A helical minibinder against a Hyphomicrobiales lipoprotein

A methionine set in a loop between an aspartate and a lysine was the most distinctive residue of the site. That loop, a short hydrophobic helical stretch and a few nearby acidic residues formed the binding surface on the target, a predicted Hyphomicrobiales lipoprotein with a conserved Yx(FWY)xxD motif. All structures and binding effects described here came from prediction, and none was measured.

Target sequence: MLRMNALAVLMVAIAGLSSAEAKTVEPVKIVKTQNGRVLADPKGMTLYTFDKDHMGRSECTLLCAAVWPPLMATKGQKPSDAWTLVKRANGSMQWAYKGRPLYTYRVDMKPGDISGEGVEGEWHIAKP

Starting binder, 89 residues: MDESSRSAEAERRFRRRLRKALSKMSYKRESQVEGLRELMELLAQTDDPAKRAKVKEIIEILLKAMPEDGFSRAILRILKEEFEEARRR

The two are predicted to dock like this:
């Protein structure tokens, strides 16, 4: 029964995420969806991971990247412990969370859409 | 069927067609061409301005991402002409 602070822990965790954002440049938001809380790009669009990616290397290129746009780093953004950068073949830098490169999905129409979950059995919602 | 139900069904059908067409980009050139033509059909059959804009943007991005080897150049020219025609519908 030592979990008496479950509500307080959840509130602290949300505040802690805000505090972490203040310490580092975080490229993403956390948004609520039908499948719980997920990582989203700055516009609120759901982010996904790809099972064929290697730690720190993206295998989704050309037409794949046209369907699943990489979450690009902008000038001045810097990595942190959980947030690293993957260099793509064209020289651009893609965000990775815990070593997993991140993407949006062009079928998603609005913030909160999760149409990419389970696509080809290889695409998964990126969770915090 | 009320208006809310018809709207929801139309939304699901649009997403299904969009997903089906885009899944073909993971396959060989013939399937990629087929998927692009399916997007052009979807564009011609879609009245909603926001959905039309989305489909147009996707087709443009895919056409730019297609390989430009010698054989693909002829196919791309044909597809670009088809796209211009589909935009007018």
């Amino acid at each position: 029964m030592l979990r008496m602070n479950a509500l307080a822990v959840l509130m602290v965790a949300i505040a802690g995420l805000s505090s972490a954002e203040a310490k580092t440049v975080e490229p993403v938001k956390i948004v609520k969806t039908q499948n719980g809380r997920v990582l989203a790009d700055p516009k609120g669009m759901t982010l996904y991971t790809f099972d064929k990616d290697h730690m720190g290397r993206s295998e989704c290129t050309l037409l794949c990247a046209a369907v699943w746009p990489p979450l690009m780093a902008t000038k001045g953004q810097k990595p942190s412990d959980a947030w690293t950068l993957v260099k793509r073949a064209n020289g651009s830098m893609q965000w990775a969370y815990k070593g997993r490169p991140l993407y949006t999905y062009r079928v998603d129409m609005k913030p909160g859409d999760i149409s990419g979950e389970g696509v080809e059995g290889e695409w998964h919602i990126a969770k915090p | 069927m009320d208006e809310s139900s018809r709207s929801a069904e139309a939304e699901r059908r649009f997403r299904r067609r969009l997903r089906k067409a885009l899944s073909k980009m993971s396959y060989k050139r013939e399937s990629q061409v087929e998927g692009l033509r399916e997007l052009m059909e979807l564009l011609a059959q879609t009245d909603d301005p926001a959905k039309r804009a989305k489909v147009k943007e996707i087709i443009e991005i895919l056409l730019k991402a297609m390989p430009e080897d010698g054989f693909s150049r002829a196919i791309l020219r044909i597809l670009k002409e088809e796209f211009e025609e589909a935009r007018r519908r």

The binder presented mainly its first and third helices. The first ran from the target's Met109 past Val107 to Val67, while the third reached from Met109 past Arg106 to Leu63. Every mutation was in the binder and was made on the incumbent, the best design so far.

The first design was Arg15Met/Leu18Ile, in the first helix. Arg15 had packed on the target's Met109, formed a salt bridge with Asp113 and hydrogen-bonded to Ser115, with Lys110 close by; Leu18 had rested on target Val107. The pair ranked far lower, and no reliable complex emerged. Losing the charge and reshaping the leucine could each have been responsible.

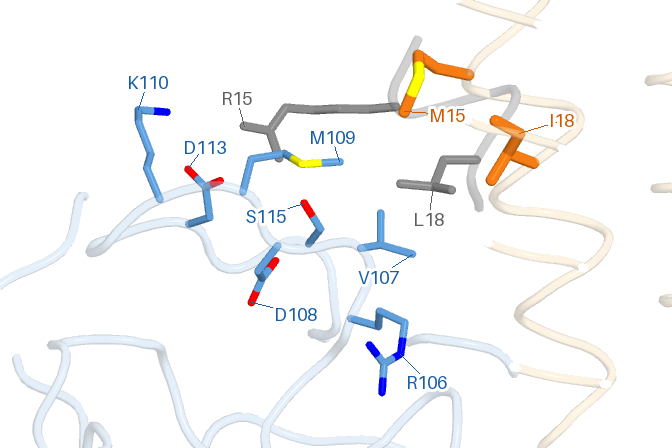
Arg15Met/Leu18Ile near target Val107, Met109, Asp113 and Ser115, with old side chains gray, new ones orange and target residues blue. The close-ups each come from a single predicted structure, whose polar contacts are dashed; the text counts only contacts that most of the models share.

In Glu11Ser/Lys54Asn, Glu11 had only grazed target Met109, whereas Lys54, in the third helix, had packed on it and hydrogen-bonded to the backbone of Arg106 and Asp108. This was expected to hurt binding badly. Ser11 had no stable contact, Asn54 hardly reached the loop, and the binder's Phe14 and Arg15 came off Met109. Asparagine was probably too short, though its effect was not isolated.

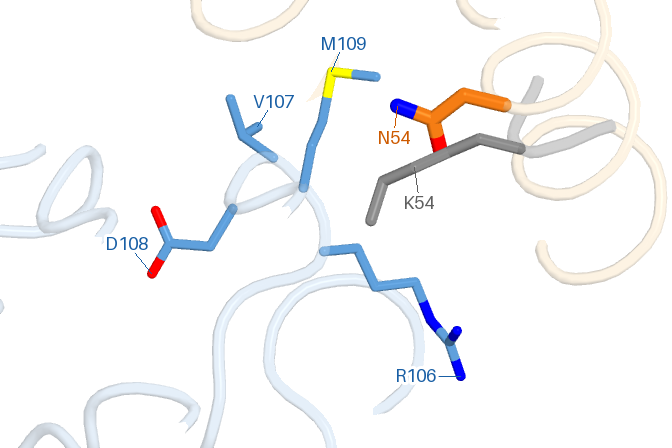
Lys54Asn beside target Arg106, Asp108 and Met109.

Ala65Ile replaced a third-helix alanine that lay against target Leu63. It underperformed in silico. The isoleucine touched target Leu62 as well as Leu63, but the binder's Ile61 lost target Arg106, suggesting that the added bulk had shifted the helix.

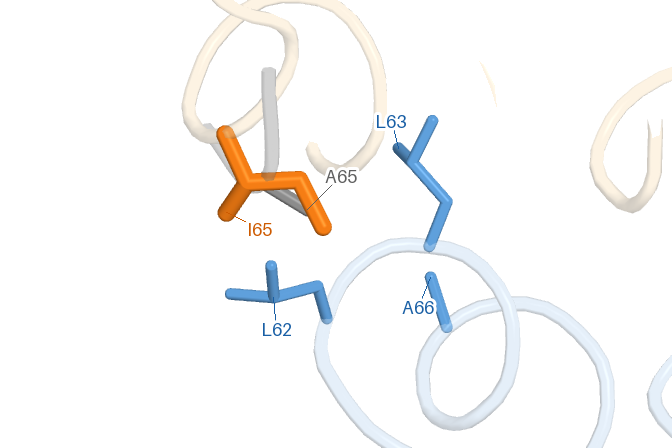
Ala65Ile with target Leu62, Leu63 and Ala66.

Leu18Phe put an aromatic ring where leucine had met target Val107. The change was computed to be strongly unfavorable, with no dependable docking. The rigid ring may have fitted poorly in these surroundings.

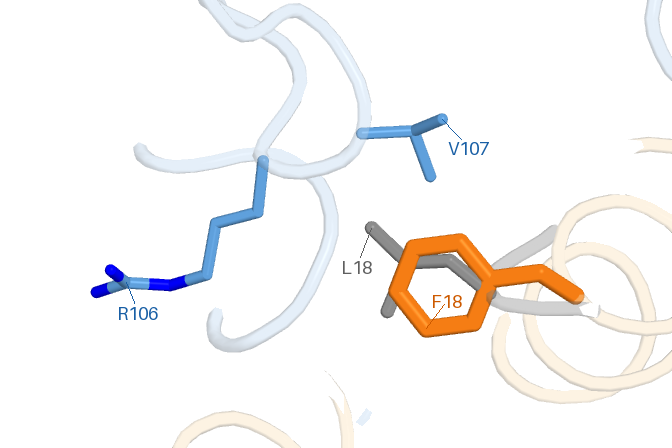
Leu18Phe next to target Arg106 and Val107.

Leu18Val/Lys54Val changed both the leucine on target Val107 and the lysine bonded to that loop's backbone. It ranked far below the starting design and could not be placed with confidence. Valine has no side-chain hydrogen-bond donor and a shorter reach than either residue, so both mutations were suspect.

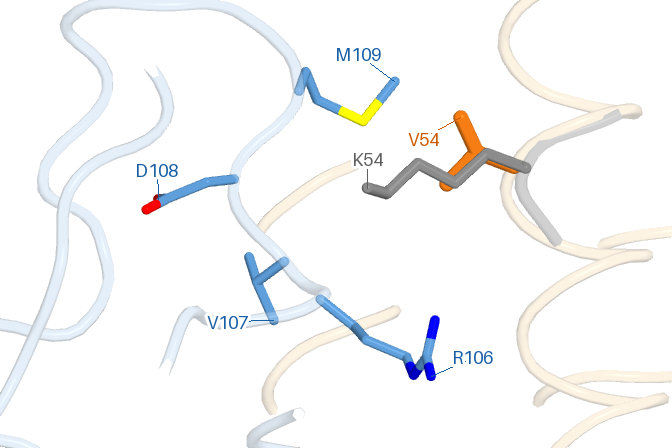
Lys54Val, laid onto the earlier design's pose, with target Arg106, Asp108 and Met109.

Leu18Ala cut the side chain on target Val107 back to a methyl group. It was expected to hurt severely, and the binding mode became uncertain. Presumably alanine left the valine uncovered.

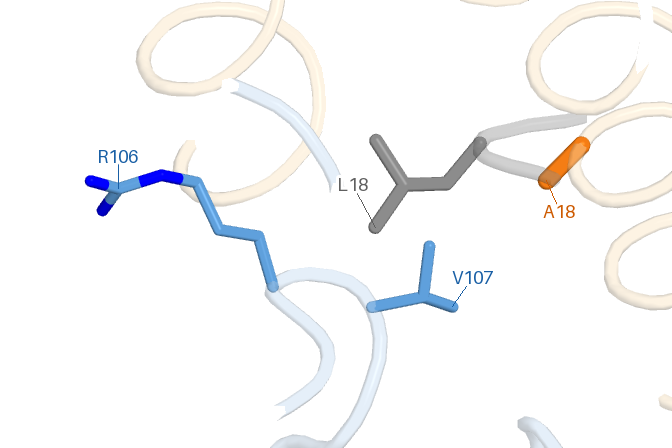
Leu18Ala opposite target Arg106 and Val107.

Next came Leu18Phe/Ser26Glu/Ile58Val, at residues that had respectively packed on target Val107, hydrogen-bonded to Glu120 and leaned on Arg106. The combination ranked lower. Phe18 did pack on Val107 here, so a ring was not strictly excluded, and Val58 kept Arg106. Glu26 bonded to target Trp123 but sat near the like charge of Glu122. That repulsion may have contributed, as may the departure of the binder's Phe14 and Arg15 from target Met109.

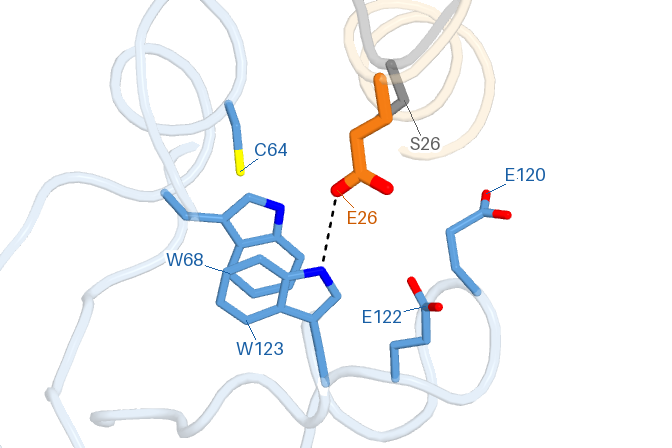
Ser26Glu among target Trp68, Glu120, Glu122 and Trp123.

Leu22Tyr altered the first-helix leucine that packed on target Val67. The design underperformed by a wide margin in silico and yielded no trustworthy complex. A large ring with a hydroxyl probably suited this nonpolar spot poorly.

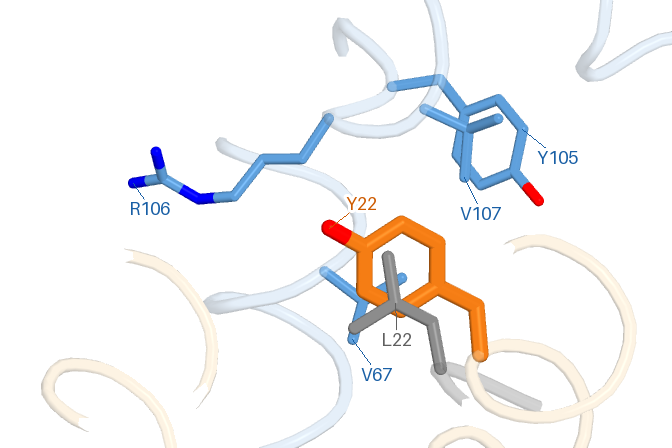
Leu22Tyr near target Val67, Tyr105, Arg106 and Val107.

Leu18Trp/Arg19Asp replaced neighbors that both lay on target Val107. It was computed to be highly unfavorable, again without a credible pose. Tryptophan may have crowded the valine, while aspartate lacked arginine's long aliphatic stem and reversed its charge.

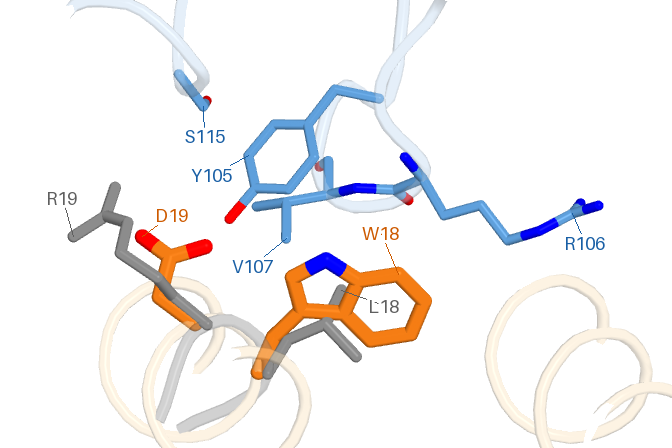
Leu18Trp/Arg19Asp, laid onto the earlier design's pose, with target Tyr105, Val107 and Ser115.

Leu18Val by itself shortened the side chain facing target Val107. It ranked far lower, and its placement was unreliable. This mutation could therefore account for the Leu18Val/Lys54Val result alone. With smaller and larger replacements both faring poorly, leucine's particular shape seemed to matter.

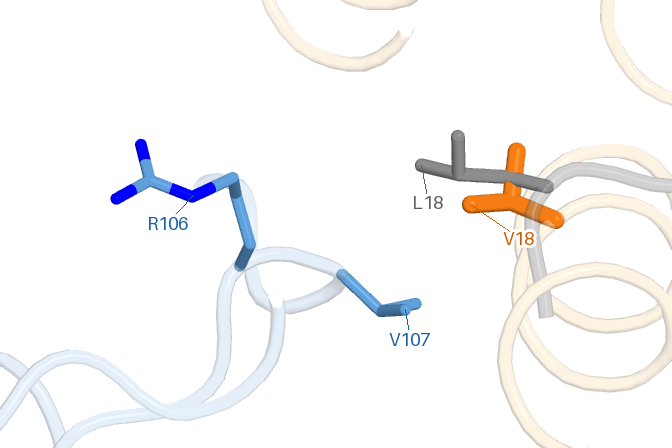
Leu18Val facing target Arg106 and Val107.

Ile61Val/Ala65Val involved the third helix, where Ile61 had touched target Ala66 and Arg106, and Ala65 had touched Leu63. The predicted effect was about neutral, so the starting design remained the incumbent. Val61 kept only Ala66, Val65 covered target Leu62 and Leu63, and the binder's Glu57 formed a salt bridge with Arg106. Gains and losses may have cancelled.

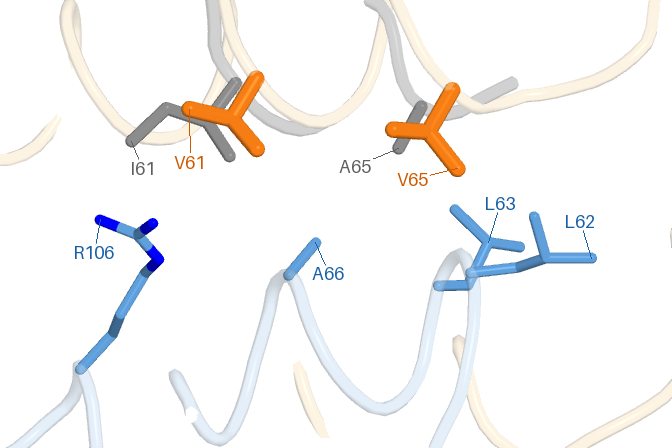
Ile61Val/Ala65Val against target Leu62, Leu63, Ala66 and Arg106.

Arg15Lys exchanged the basic residue that had engaged target Met109, Asp113 and Ser115. It ranked higher and became the incumbent. Lysine gave up the Ser115 hydrogen bond but kept the Asp113 salt bridge and Met109 packing, and also lay on Val107. Its slimmer chain apparently fitted the hydrophobic loop better while still supplying the charge.

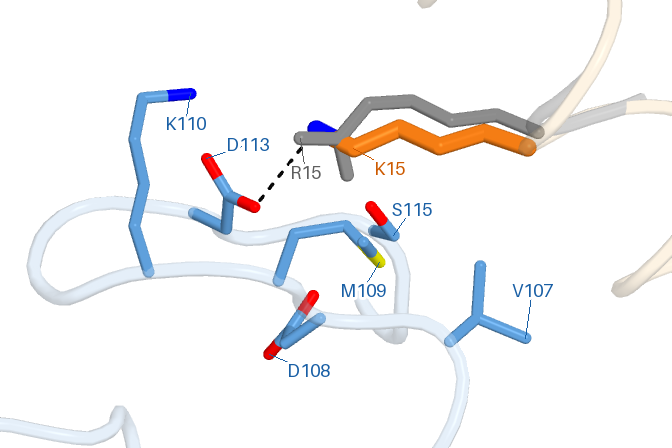
Arg15Lys with target Val107, Met109, Lys110, Asp113 and Ser115.

Arg19Lys/Lys54His/Ala65Thr was built on that design. Arg19 had packed on target Val107, Lys54 had held the loop backbone and Met109, and Ala65 had touched Leu63. The set was expected to help, and all three were carried forward. Lys19 stayed on Val107 and added a hydrogen bond to the target's Ser115 backbone. His54 kept Met109 and the Arg106 backbone bond, though not the one to Asp108, and Thr65 spanned target Leu62 and Leu63. The binder's Glu57 also paired with Arg106. Any of these could have contributed.

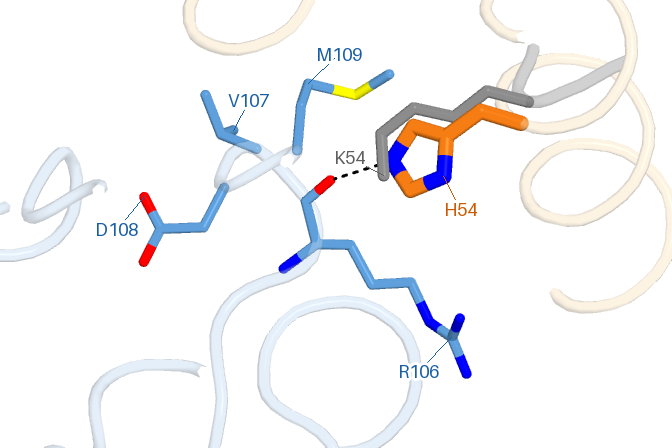
Lys54His beside target Arg106, Asp108 and Met109.

Ser26Met/Ser72Asp replaced a serine hydrogen-bonded to target Glu120 and a loop serine with no stable target contact. It outperformed the incumbent in silico and took its place. Met26 packed on target Cys64 and Val67, while the binder's Tyr27 took over the Glu120 bond and its Asp69 settled against target Leu62 and Leu63. Lys15 lost target Met109, and the Glu57 salt bridge disappeared. Extended hydrophobic packing was a plausible cause of the gain, but Asp72, although still without steady contact, might have acted indirectly.

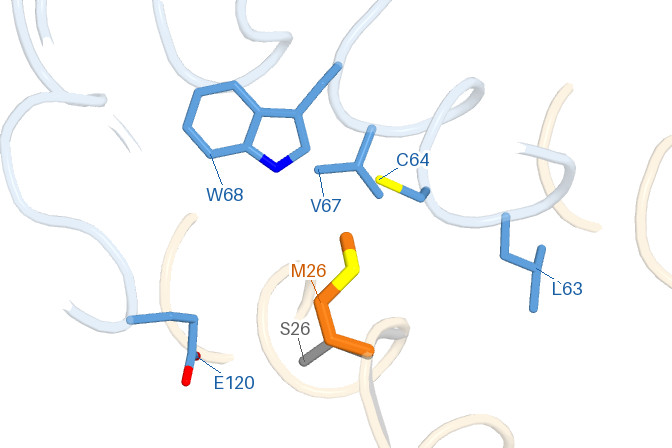
Ser26Met near target Leu63, Cys64, Val67 and Glu120.

In Phe14Met/Glu57Gln/Thr65Ser, the old residues had respectively packed on target Met109, brushed Arg106, and covered Leu62 and Leu63. The design was computed to be unfavorable. Met14 and Gln57 made no lasting contact, Ser65 only skimmed the target, and the binder's Asp69 and Phe71 left the target's leucines. Thinner packing at both ends of the interface was the likely cost.

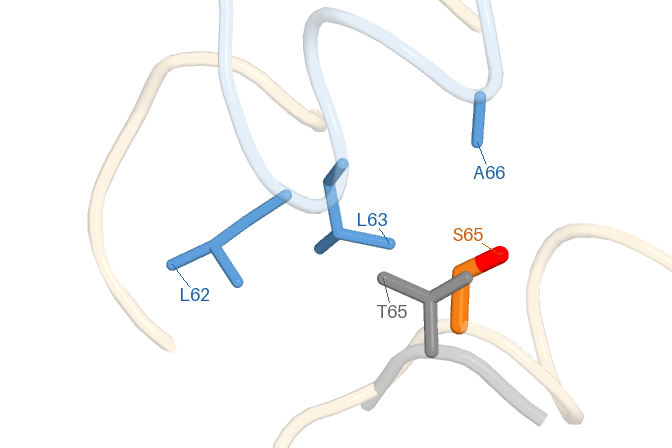
Thr65Ser with target Leu62, Leu63 and Ala66.

Leu22Phe/Glu57Asp/Phe71Ile changed the leucine on target Val67, the glutamate grazing Arg106 and a loop phenylalanine on Leu63. It ranked far lower. Phe22 reached target Arg106 and Val107 as well as Val67, but Asp57 and Ile71 had no steady contact, the binder's Met25 lost Val67, and Asp69 lost the leucines. The ring may have propped the surfaces apart, consistent with Leu22Tyr, although the blame could not be divided.

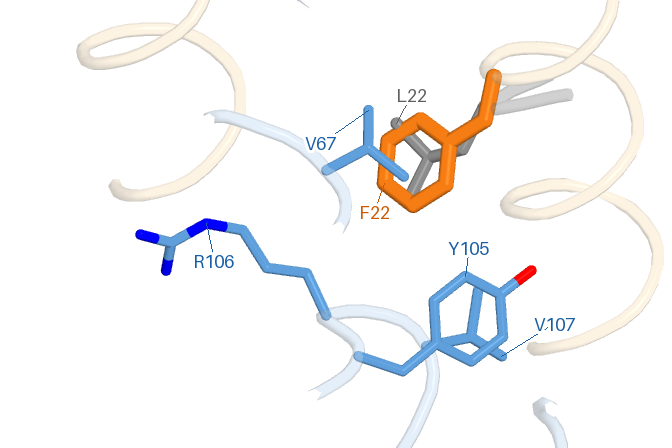
Leu22Phe among target Val67, Tyr105, Arg106 and Val107.

Ser23Ala/Met26His/Phe71Val replaced a serine lightly touching target Val119 and Glu120, the methionine on Cys64 and Val67, and the phenylalanine on Leu63. It was expected to hurt. Ala23 just brushed Glu120, His26 packed there instead of on the target helix, and Val71 fell out of contact. The binder's Tyr27 and Asp69 also lost their partners. Reduced cover of the hydrophobic helix probably explained the drop.

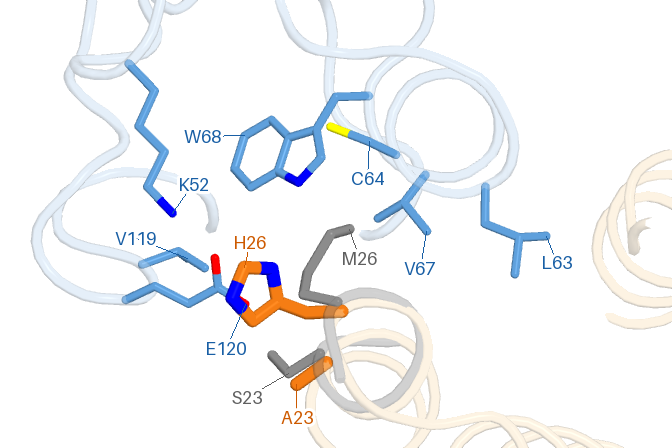
Ser23Ala/Met26His near target Cys64, Val67, Val119 and Glu120.

The best design overall was thus Arg15Lys/Arg19Lys/Ser26Met/Lys54His/Ala65Thr/Ser72Asp, which ranked far above the start and had a confidently predicted interface.

Its sequence: MDESSRSAEAERRFKRRLKKALSKMMYKRESQVEGLRELMELLAQTDDPAKRAHVKEIIEILLKTMPEDGFDRAILRILKEEFEEARRR

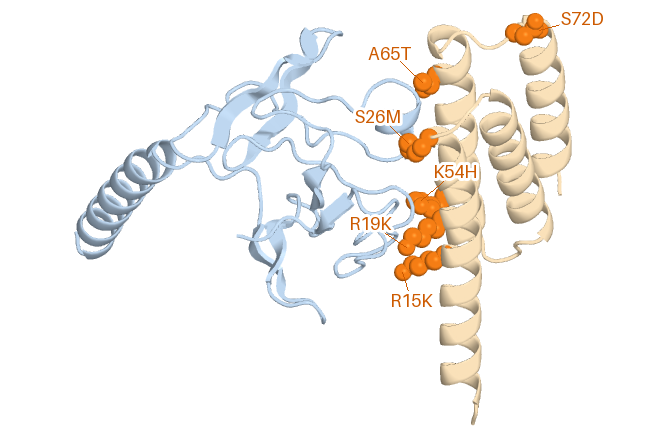
The whole final complex, with the target pale blue, the binder pale orange and side chains that differ from the start as orange spheres.

For this target, the predictions favored leucines at binder positions 18 and 22, packed on target Val107 and Val67, and a lysine at 15 paired with target Asp113. With less certainty, since these changed only in combination, they favored lysine at 19, phenylalanine at 14 on target Met109, and a residue at 54 able to hydrogen-bond to the target's loop backbone. The target's hydrophobic helix was best covered by methionine at 26, a modest side chain such as threonine at 65 and phenylalanine at 71. The predictions argued against resizing Leu18, rings at 22, isoleucine at 65 and, more tentatively, short residues at 54 or an acid at 26. Extra contacts at one position did not ensure a higher rank when packing was lost elsewhere.